Designing a minibinder for a Zunongwangia DUF3826 protein

The target was a DUF3826 domain-containing protein from an unclassified Zunongwangia.

Target sequence: MVKYKYILIAIILGITGTINSQNLKDMSESDRDQYSRTSKWVSDLNIMDSSKTEKVRTLIFEQLKTIRDYHNSHSYTIVPEGINPKTGDKLSDLDRRIIAHSAQPADIHENFISSLRKELTEEQVVKILDYHTVGKVDFTMKAYKEIVPDLSTGEIKHVRGLLEEARERAIDFKNMEEISAIFEIYKTKAEAYLNSNGRDWRQLYKDYVNKNN

Starting binder: DDDDDDDEFFEGMREIIEEFGDNPKVIIILFEVFKLFSLFSDNIKEFKKKFIEKLRKKGGKAADELLKKVEKL

A model of the two together, with the target as the first chain:
């Protein structure tokens, strides 16, 4: 195995012809951070083929850059001010950013997922999506299982489906506040579902807080 | 262009959730902090501040260990 330095240089040269360590030094701070983040995610996949590893790294890095560049070029100020229907307050700048960024062409998302699935197993693809979304699906599902005693198999399936849908939506966003806001929308839906299914979510959460103070 | 996506903070938070995310006190703090974060359009700095405040208030061994990690993010 070539040392990391030589593997990085060789992989870059193999993909784009002449790429060297100078390209890494010439990246913006944001690009270097995204590249480092991408490299960590890909290393955790334990891909044995070095050519496939670099292909996947490039796919993810370019996707993060594409999302960033789209969001930076599409100002939230084009979204009219209004009332947040959730709170009754004025739509926040975050709300308007999510609205503006949700107009991103669907093929950006679809091509990314399709390209990953050509190279990776579904388990590996899901792992990448979970890294992007800070592990929120498993964390939130585990929390609901602890807060709601005797959560049924059907309730677990429904709630997890909502959280997985949240993940699918959230990977079109790069920043923590937007990703978190998407998940809070789906948590509200999950909690409404639990209430409609005979649970009292508000009381269950209150009991959980009291038990664990 | 910007540092809205603070990649080091993201990875730190993912590791914190993985290490501490099955502790009931941490679950409660994270549920509340994530909700506040989504409502206030707060940046990562304000999220971190609220997280630290709740950890100091809660106290205990797990909260103290987590506080040390969060303060270095």
């Amino acid at each position: 195995m070539v040392k990391y330095k030589y593997i990085l240089i060789a992989i870059i040269l193999g993909i784009t012809g002449t790429i060297n360590s100078q390209n890494l030094k010439d990246m913006s701070e944001s690009d270097r951070d995204q590249y480092s983040r991408t490299s960590k995610w890909v290393s955790d996949l334990n891909i044995m083929d070095s050519s496939k590893t670099e292909k996947v790294r490039t796919l993810i890095f370019e996707q993060l850059k594409t999302i960033r560049d789209y969001h930076n070029s599409h100002s939230y100020t084009i979204v009219p001010e209004g009332i947040n229907p959730k709170t009754g307050d004025k739509l926040s700048d975050l709300d308007r950013r999510i609205i503006a960024h949700s107009a991103q062409p669907a093929d950006i998302h679809e091509n990314f997922i399709s390209s990953l699935r050509k190279e990776l197993t579904e388990e590996q693809v899901v792992k990448i999506l979970d890294y992007h979304t800070v592990g929120k699906v498993d964390f939130t599902m585990k929390a609901y299982k602890e807060i709601v005693p005797d959560l049924s198999t059907g309730e677990i399936k429904h709630v997890r489906g909502l959280l997985e849908e949240a993940r699918e939506r959230a990977i079109d966003f790069k920043n923590m506040e937007e990703i978190s806001a998407i998940f809070e929308i789906y948590k509200t839906k999950a909690e409404a579902y639990l209430n409609s299914n005979g649970r009292d979510w508000r009381q269950l959460y209150k009991d959980y807080v009291n038990k664990n103070n | 262009d910007d540092d809205d996506d603070d990649d080091e903070f993201f990875e730190g938070m993912r590791e914190i959730i993985e290490e501490f995310g099955d502790n009931p006190k941490v679950i409660i703090i994270l549920f509340e902090v994530f909700k506040l974060f989504s409502l206030f359009s707060d940046n990562i700095k304000e999220f971190k501040k609220k997280f630290i405040e709740k950890l100091r208030k809660k106290g205990g061994k797990a909260a103290d260990e987590l506080l040390k990690k969060v303060e270095k993010l």

All structures and effects described here are unverified predictions from a structural model, not measurements.

1. The first swap, P24->F, replaced a proline near the start of the binder's second helix, where it rested against the target's Y208 and N212. The variant badly underperformed the starting design in silico and had no reliable docked position. Proline is compact and suits a helix's first turn, so phenylalanine may have been too bulky. The starting design remained the reference.

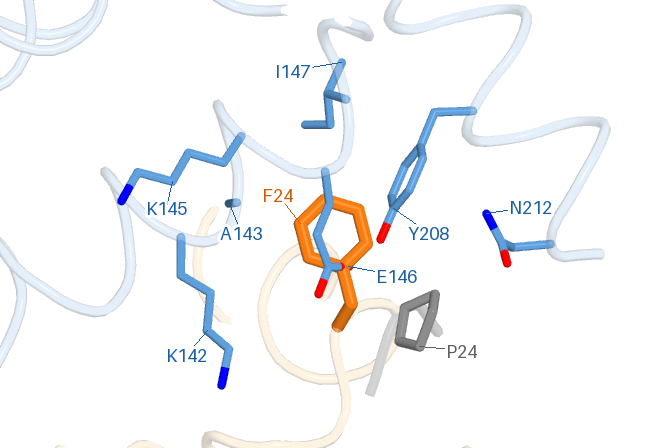
P24->F overlaid on the reference pose near the target's Y208 and N212, with the old side chain gray, the new one orange and target residues blue. Only one of the repeated predictions is pictured each time, with dashes for its possible hydrogen bonds; the discussion ignores those that don't recur across predictions.

2. Next came F10->Q/L39->V. In the binder's first helix, F10 lay against the target's R37, V134, K174, N175, M176 and I179, while L39 had no lasting target contact. The pair was predicted to improve binding and became the reference. Q10 kept the M176 contact and hydrogen-bonded to the K174 backbone, and the binder's D7 gained a salt bridge to K174. An amide may suit this partly polar pocket, although V39, still without target contacts, could also have contributed.

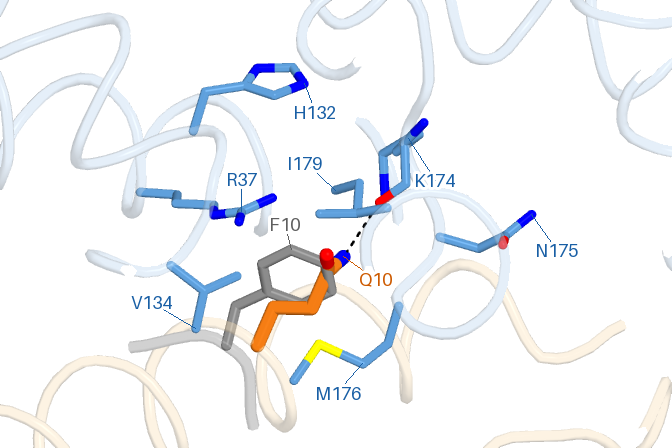
F10->Q beside the target's R37, V134, K174 and M176.

3. In E8->D/D22->S, the original E8 sat near the target's like-charged D33, and D22, in a loop, formed a salt bridge with the target's K142. Predicted binding hardly changed, so the reference stayed. D8 remained near D33, and S22 hydrogen-bonded to K142, perhaps an adequate substitute for the charge pair.

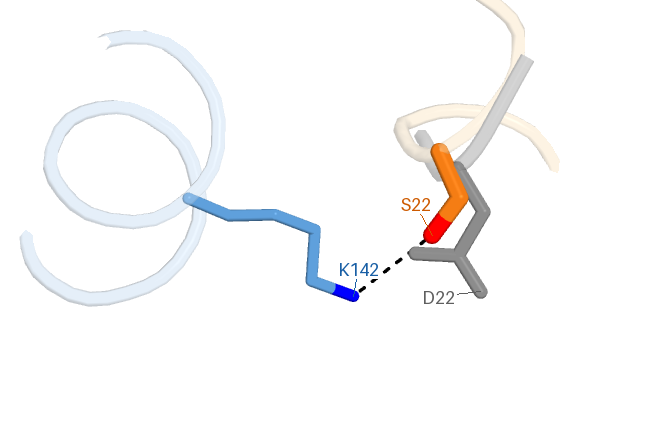
D22->S next to the target's K142.

4. L30->M/F31->I altered the middle of the second helix. Both original residues touched the target's F139, and F31 also reached A143, Y144, I147, K187 and W201. This variant matched the reference in silico and was not kept. M30 held on to F139, while I31 touched only F139 and Y205. This largely hydrophobic patch apparently tolerated a smaller nonpolar group.

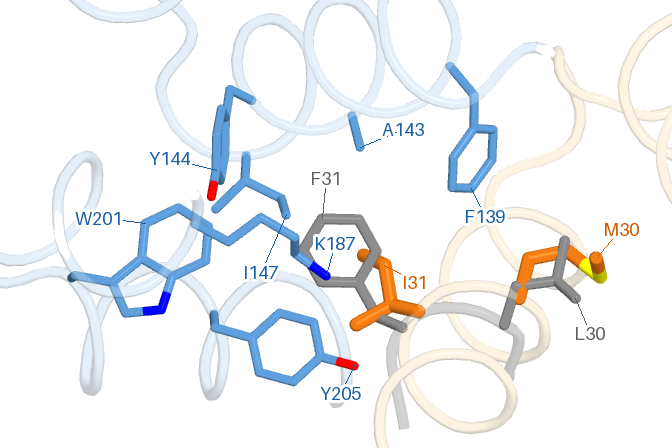
L30->M/F31->I among the target's F139, Y144, I147 and Y205.

5. Further along that helix, F37->Q/S38->L replaced a phenylalanine lying on the target's M176 and E177 and a serine against its S180, A181 and E184. The variant outperformed the reference in silico and took its place. Q37 retained M176 and hydrogen-bonded to S180, L38 extended the serine's contacts to L94, and the binder's K35 gained a salt bridge with E184. Either the new polar bonds or the fuller packing could explain the gain.

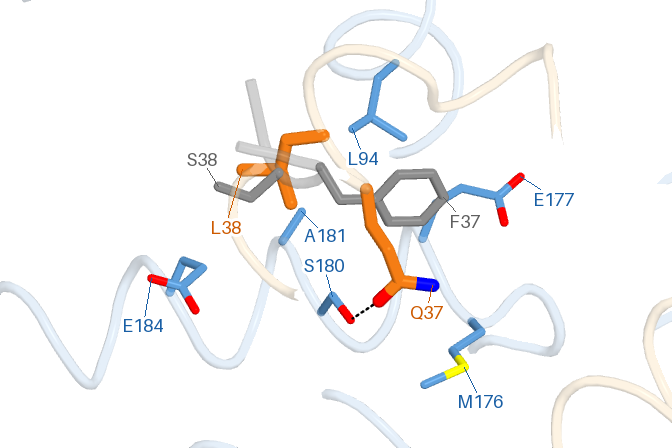
F37->Q/S38->L with the target's L94, M176, S180 and E184.

6. E32->M/K35->N removed two binder charges: E32 grazed the target's Y205, and K35 paired with its E184 while lying near the like-charged K187. The swaps were predicted to impair binding severely and were dropped. No dependable complex emerged, leaving it unclear whether the lost charges or the new side chains were responsible.

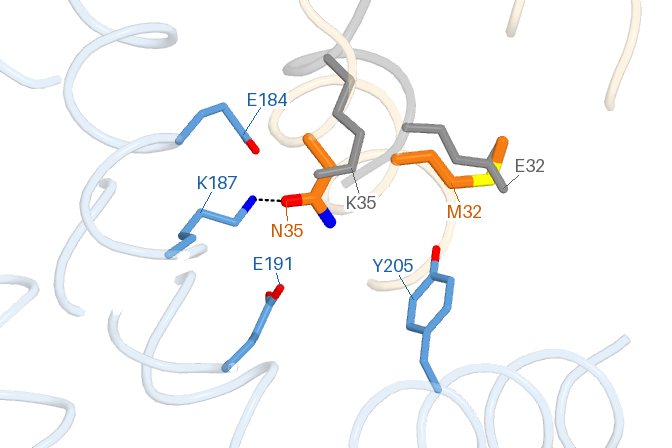
E32->M/K35->N near the target's E184, K187 and Y205.

7. F31->M/S41->F changed the ring in the target's F139 patch and a loop serine that touched the target's L94 and E177 and hydrogen-bonded to R97. The result was level with the reference in silico, and neither swap was retained. M31 contacted F139, I147 and Y205, while F41 lay against D93, L94, R97 and E177. Added packing may have offset the loss of the serine's hydrogen bond and of the binder's K35 salt bridge.

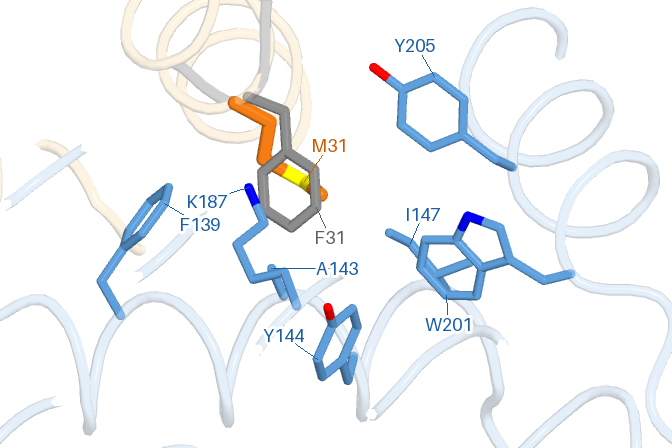
F31->M beside the target's F139, I147 and Y205.

8. R14->Y replaced a first-helix arginine that lay along the target's Y131 and V134. It underperformed the reference by a wide margin in silico, with no convincing placement, and was discarded. Arginine can lay its flexible chain on such residues while keeping its charged tip in water, an arrangement a rigid ring may be unable to copy.

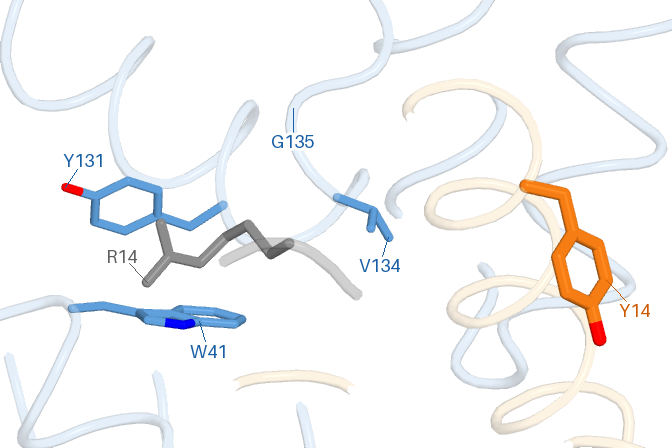
R14->Y overlaid on the reference pose by the target's W41, Y131 and V134.

9. P24->V/K25->R changed the binder's proline against the target's Y208 and N212, along with the adjacent lysine, which also touched N212. Binding was predicted to be greatly impaired, and the reference stood. The variant could not be docked with confidence. Valine is far smaller than the phenylalanine tried earlier, hinting that proline's backbone shape mattered, though R25 could share the blame.

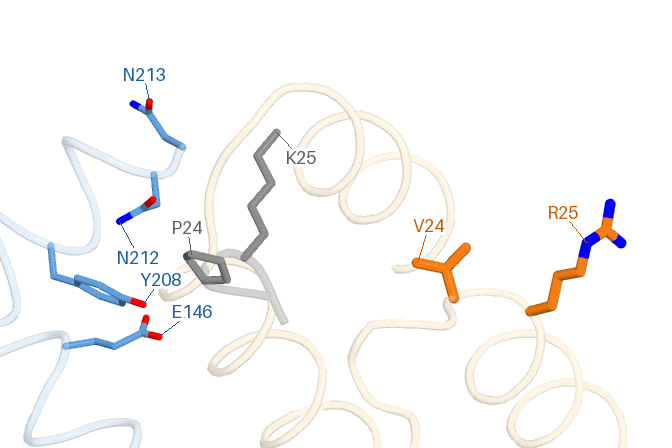
P24->V/K25->R overlaid on the reference pose near the target's Y208 and N212.

10. D42->L exchanged a binder loop aspartate that sat close to the target's D93. This swap was predicted to improve binding and was carried forward as the reference. L42 only brushed the target's E177, while farther away the binder's E11 gained a salt bridge to K40 and its D4 a hydrogen bond to the S30 backbone. Relief of repulsion between the aspartates is plausible, although variant 7 also separated them without a net gain.

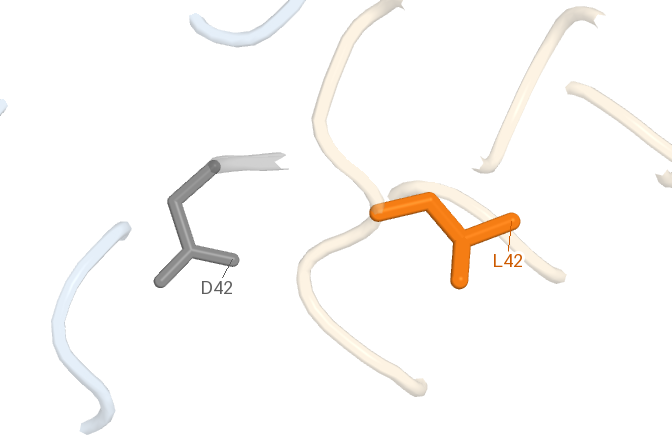
D42->L with the old binder overlaid on the new pose and no target residue close enough to draw.

11. R14->Y/K35->E changed the arginine on the target's Y131 and V134, now also near its K40, and reversed the charge of the lysine paired with its E184. The variant fell far short of the reference in silico and was set aside. Neither new residue held a stable target contact, and the binder's Q10 lost its hydrogen bonds to the K174 and M176 backbone. Given variant 8, the tyrosine alone could account for this.

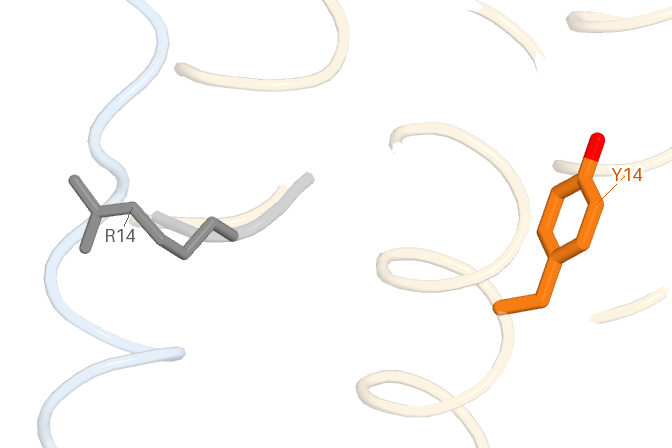
R14->Y with the old binder overlaid on the new pose and no target residue near enough to show.

12. L38->A trimmed a binder leucine that by now touched the target's A181 and E184. Predicted binding was essentially unchanged, and the reference kept its leucine. Alanine reached the same residues, suggesting that the extra bulk added little.

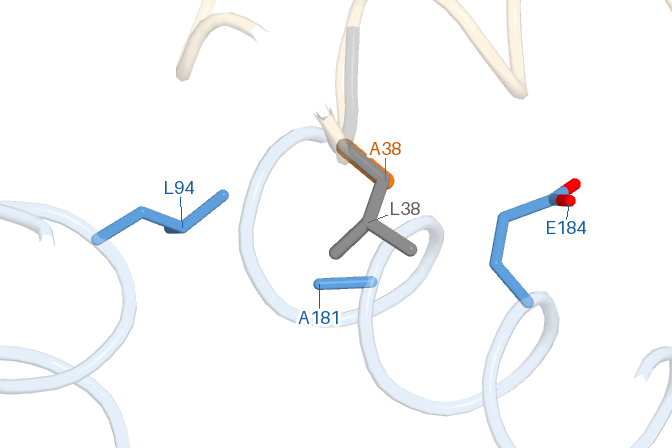
L38->A with the target's L94, A181 and E184.

13. D7->N/E11->D altered two acids in the first helix. D7 formed salt bridges with the target's R37 and K174 but lay near its D33, while E11 bridged to R37 and K40 and hydrogen-bonded to W41. The pair performed on a par with the reference in silico and was not adopted. N7 touched R37 and hydrogen-bonded to Q34, and the shorter D11 reached only R37. Less repulsion from D33 may have balanced the lost bridges.

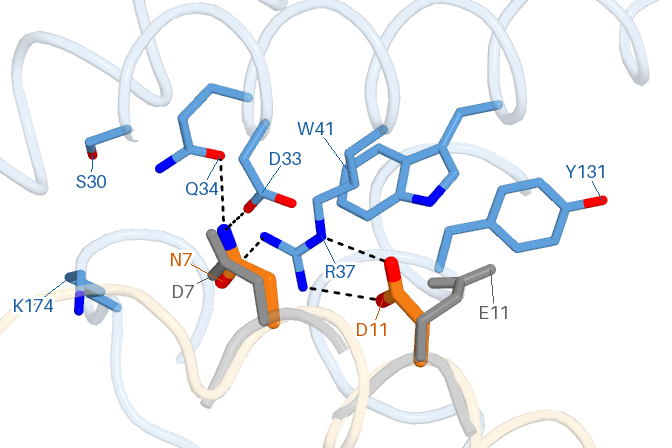
D7->N/E11->D among the target's D33, Q34, R37 and K174.

14. E11->D/R14->Y shortened the acid facing the target's R37, K40 and W41 and replaced the arginine on its Y131 and V134. The combination was predicted to impair binding sharply and was rejected. It produced no trustworthy pose. Since D11 had just been tolerated, the tyrosine was the likelier cause.

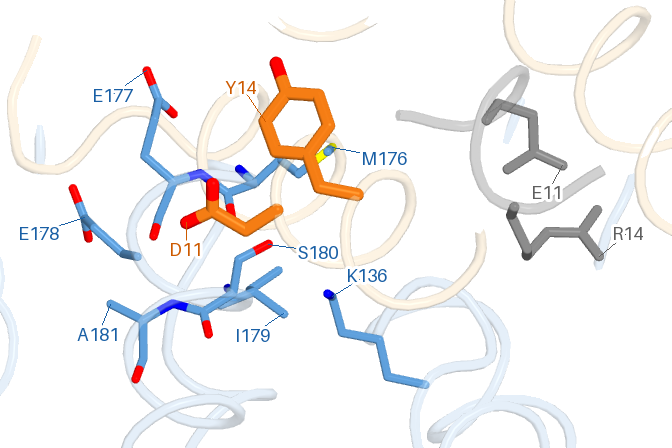
E11->D/R14->Y overlaid on the reference pose, with target residues including K136, M176 and E177.

15. R14->Y was then tried alone on the current reference, where the arginine still lay on the target's Y131 and V134. It underperformed heavily in silico, leaving the reference in place. Again no reliable complex formed, so the swap needed no partner to do its damage, perhaps because the ring fitted poorly.

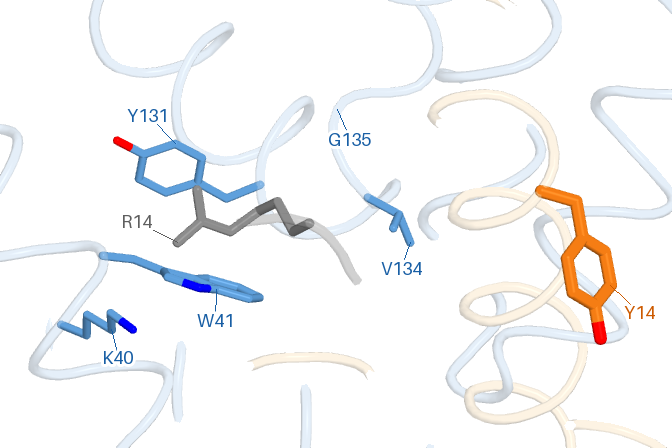
R14->Y overlaid on the reference pose near the target's K40, Y131 and V134.

16. E11->D/L38->A shortened both the glutamate reaching the target's R37, K40 and W41 and the leucine on its A181 and E184. No clear difference in binding was predicted, and the reference was retained. D11 kept the R37 salt bridge and A38 the leucine's partners, which apparently sufficed.

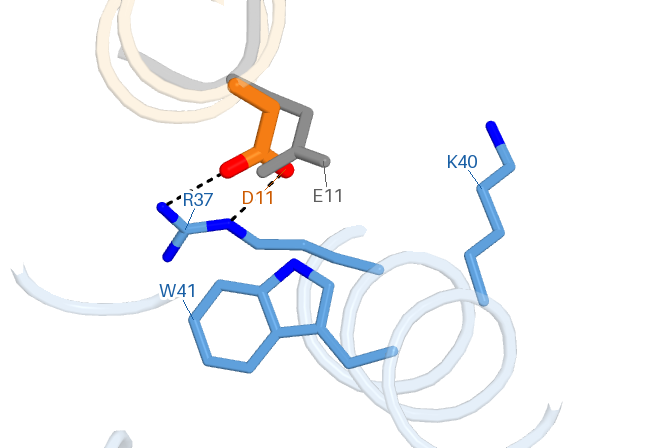
E11->D beside the target's R37, K40 and W41.

17. E11->D/K35->E combined a swap of that same glutamate with one of the lysine bridging to the target's E184. The variant ran about even with the reference in silico and did not replace it. D11 still paired with R37, while E35 made only glancing contact with E184. The lysine's bridge thus seemed dispensable, pointing again to the tyrosine in variant 11.

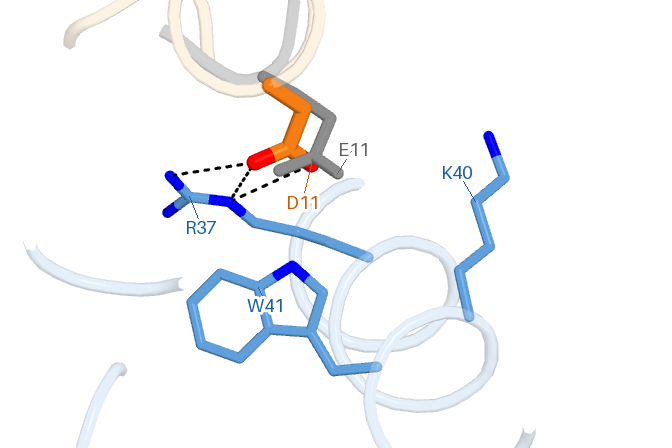
E11->D with the target's R37, K40 and W41.

The best design overall was variant 10, carrying F10->Q/F37->Q/S38->L/L39->V/D42->L. It far outperformed the starting binder in silico and had a confidently predicted interface.

Final binder: DDDDDDDEFQEGMREIIEEFGDNPKVIIILFEVFKLQLVFSLNIKEFKKKFIEKLRKKGGKAADELLKKVEKL

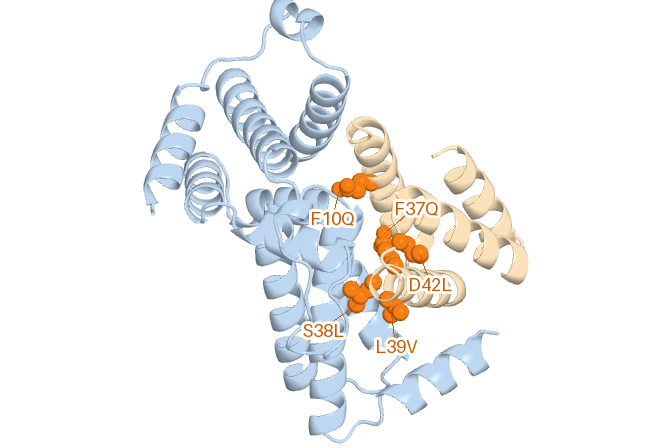
The final complex, with the target pale blue, the binder pale orange and the side chains that differ from the start as orange spheres.

For this target, the predictions favored a nonpolar center with polar partners around it. Binder residues I17, I27, L30 and F31 covered the target's F139, and P24 and I28 met its Y208. Position 31 accepted isoleucine or methionine in paired swaps. Binder residues F9 and M13 covered the target's M176, with glutamines at 10 and 37 hydrogen-bonding to its K174 backbone and S180, though neither glutamine was tested alone. Either acid at binder position 11 could pair with the target's R37, alanine served as well as leucine at 38, and leucine was preferred to aspartate at 42.

The predictions also favored keeping the binder's R14 and P24. The changes to avoid were tyrosine at 14, phenylalanine at 24, and the pairs P24->V/K25->R and E32->M/K35->N.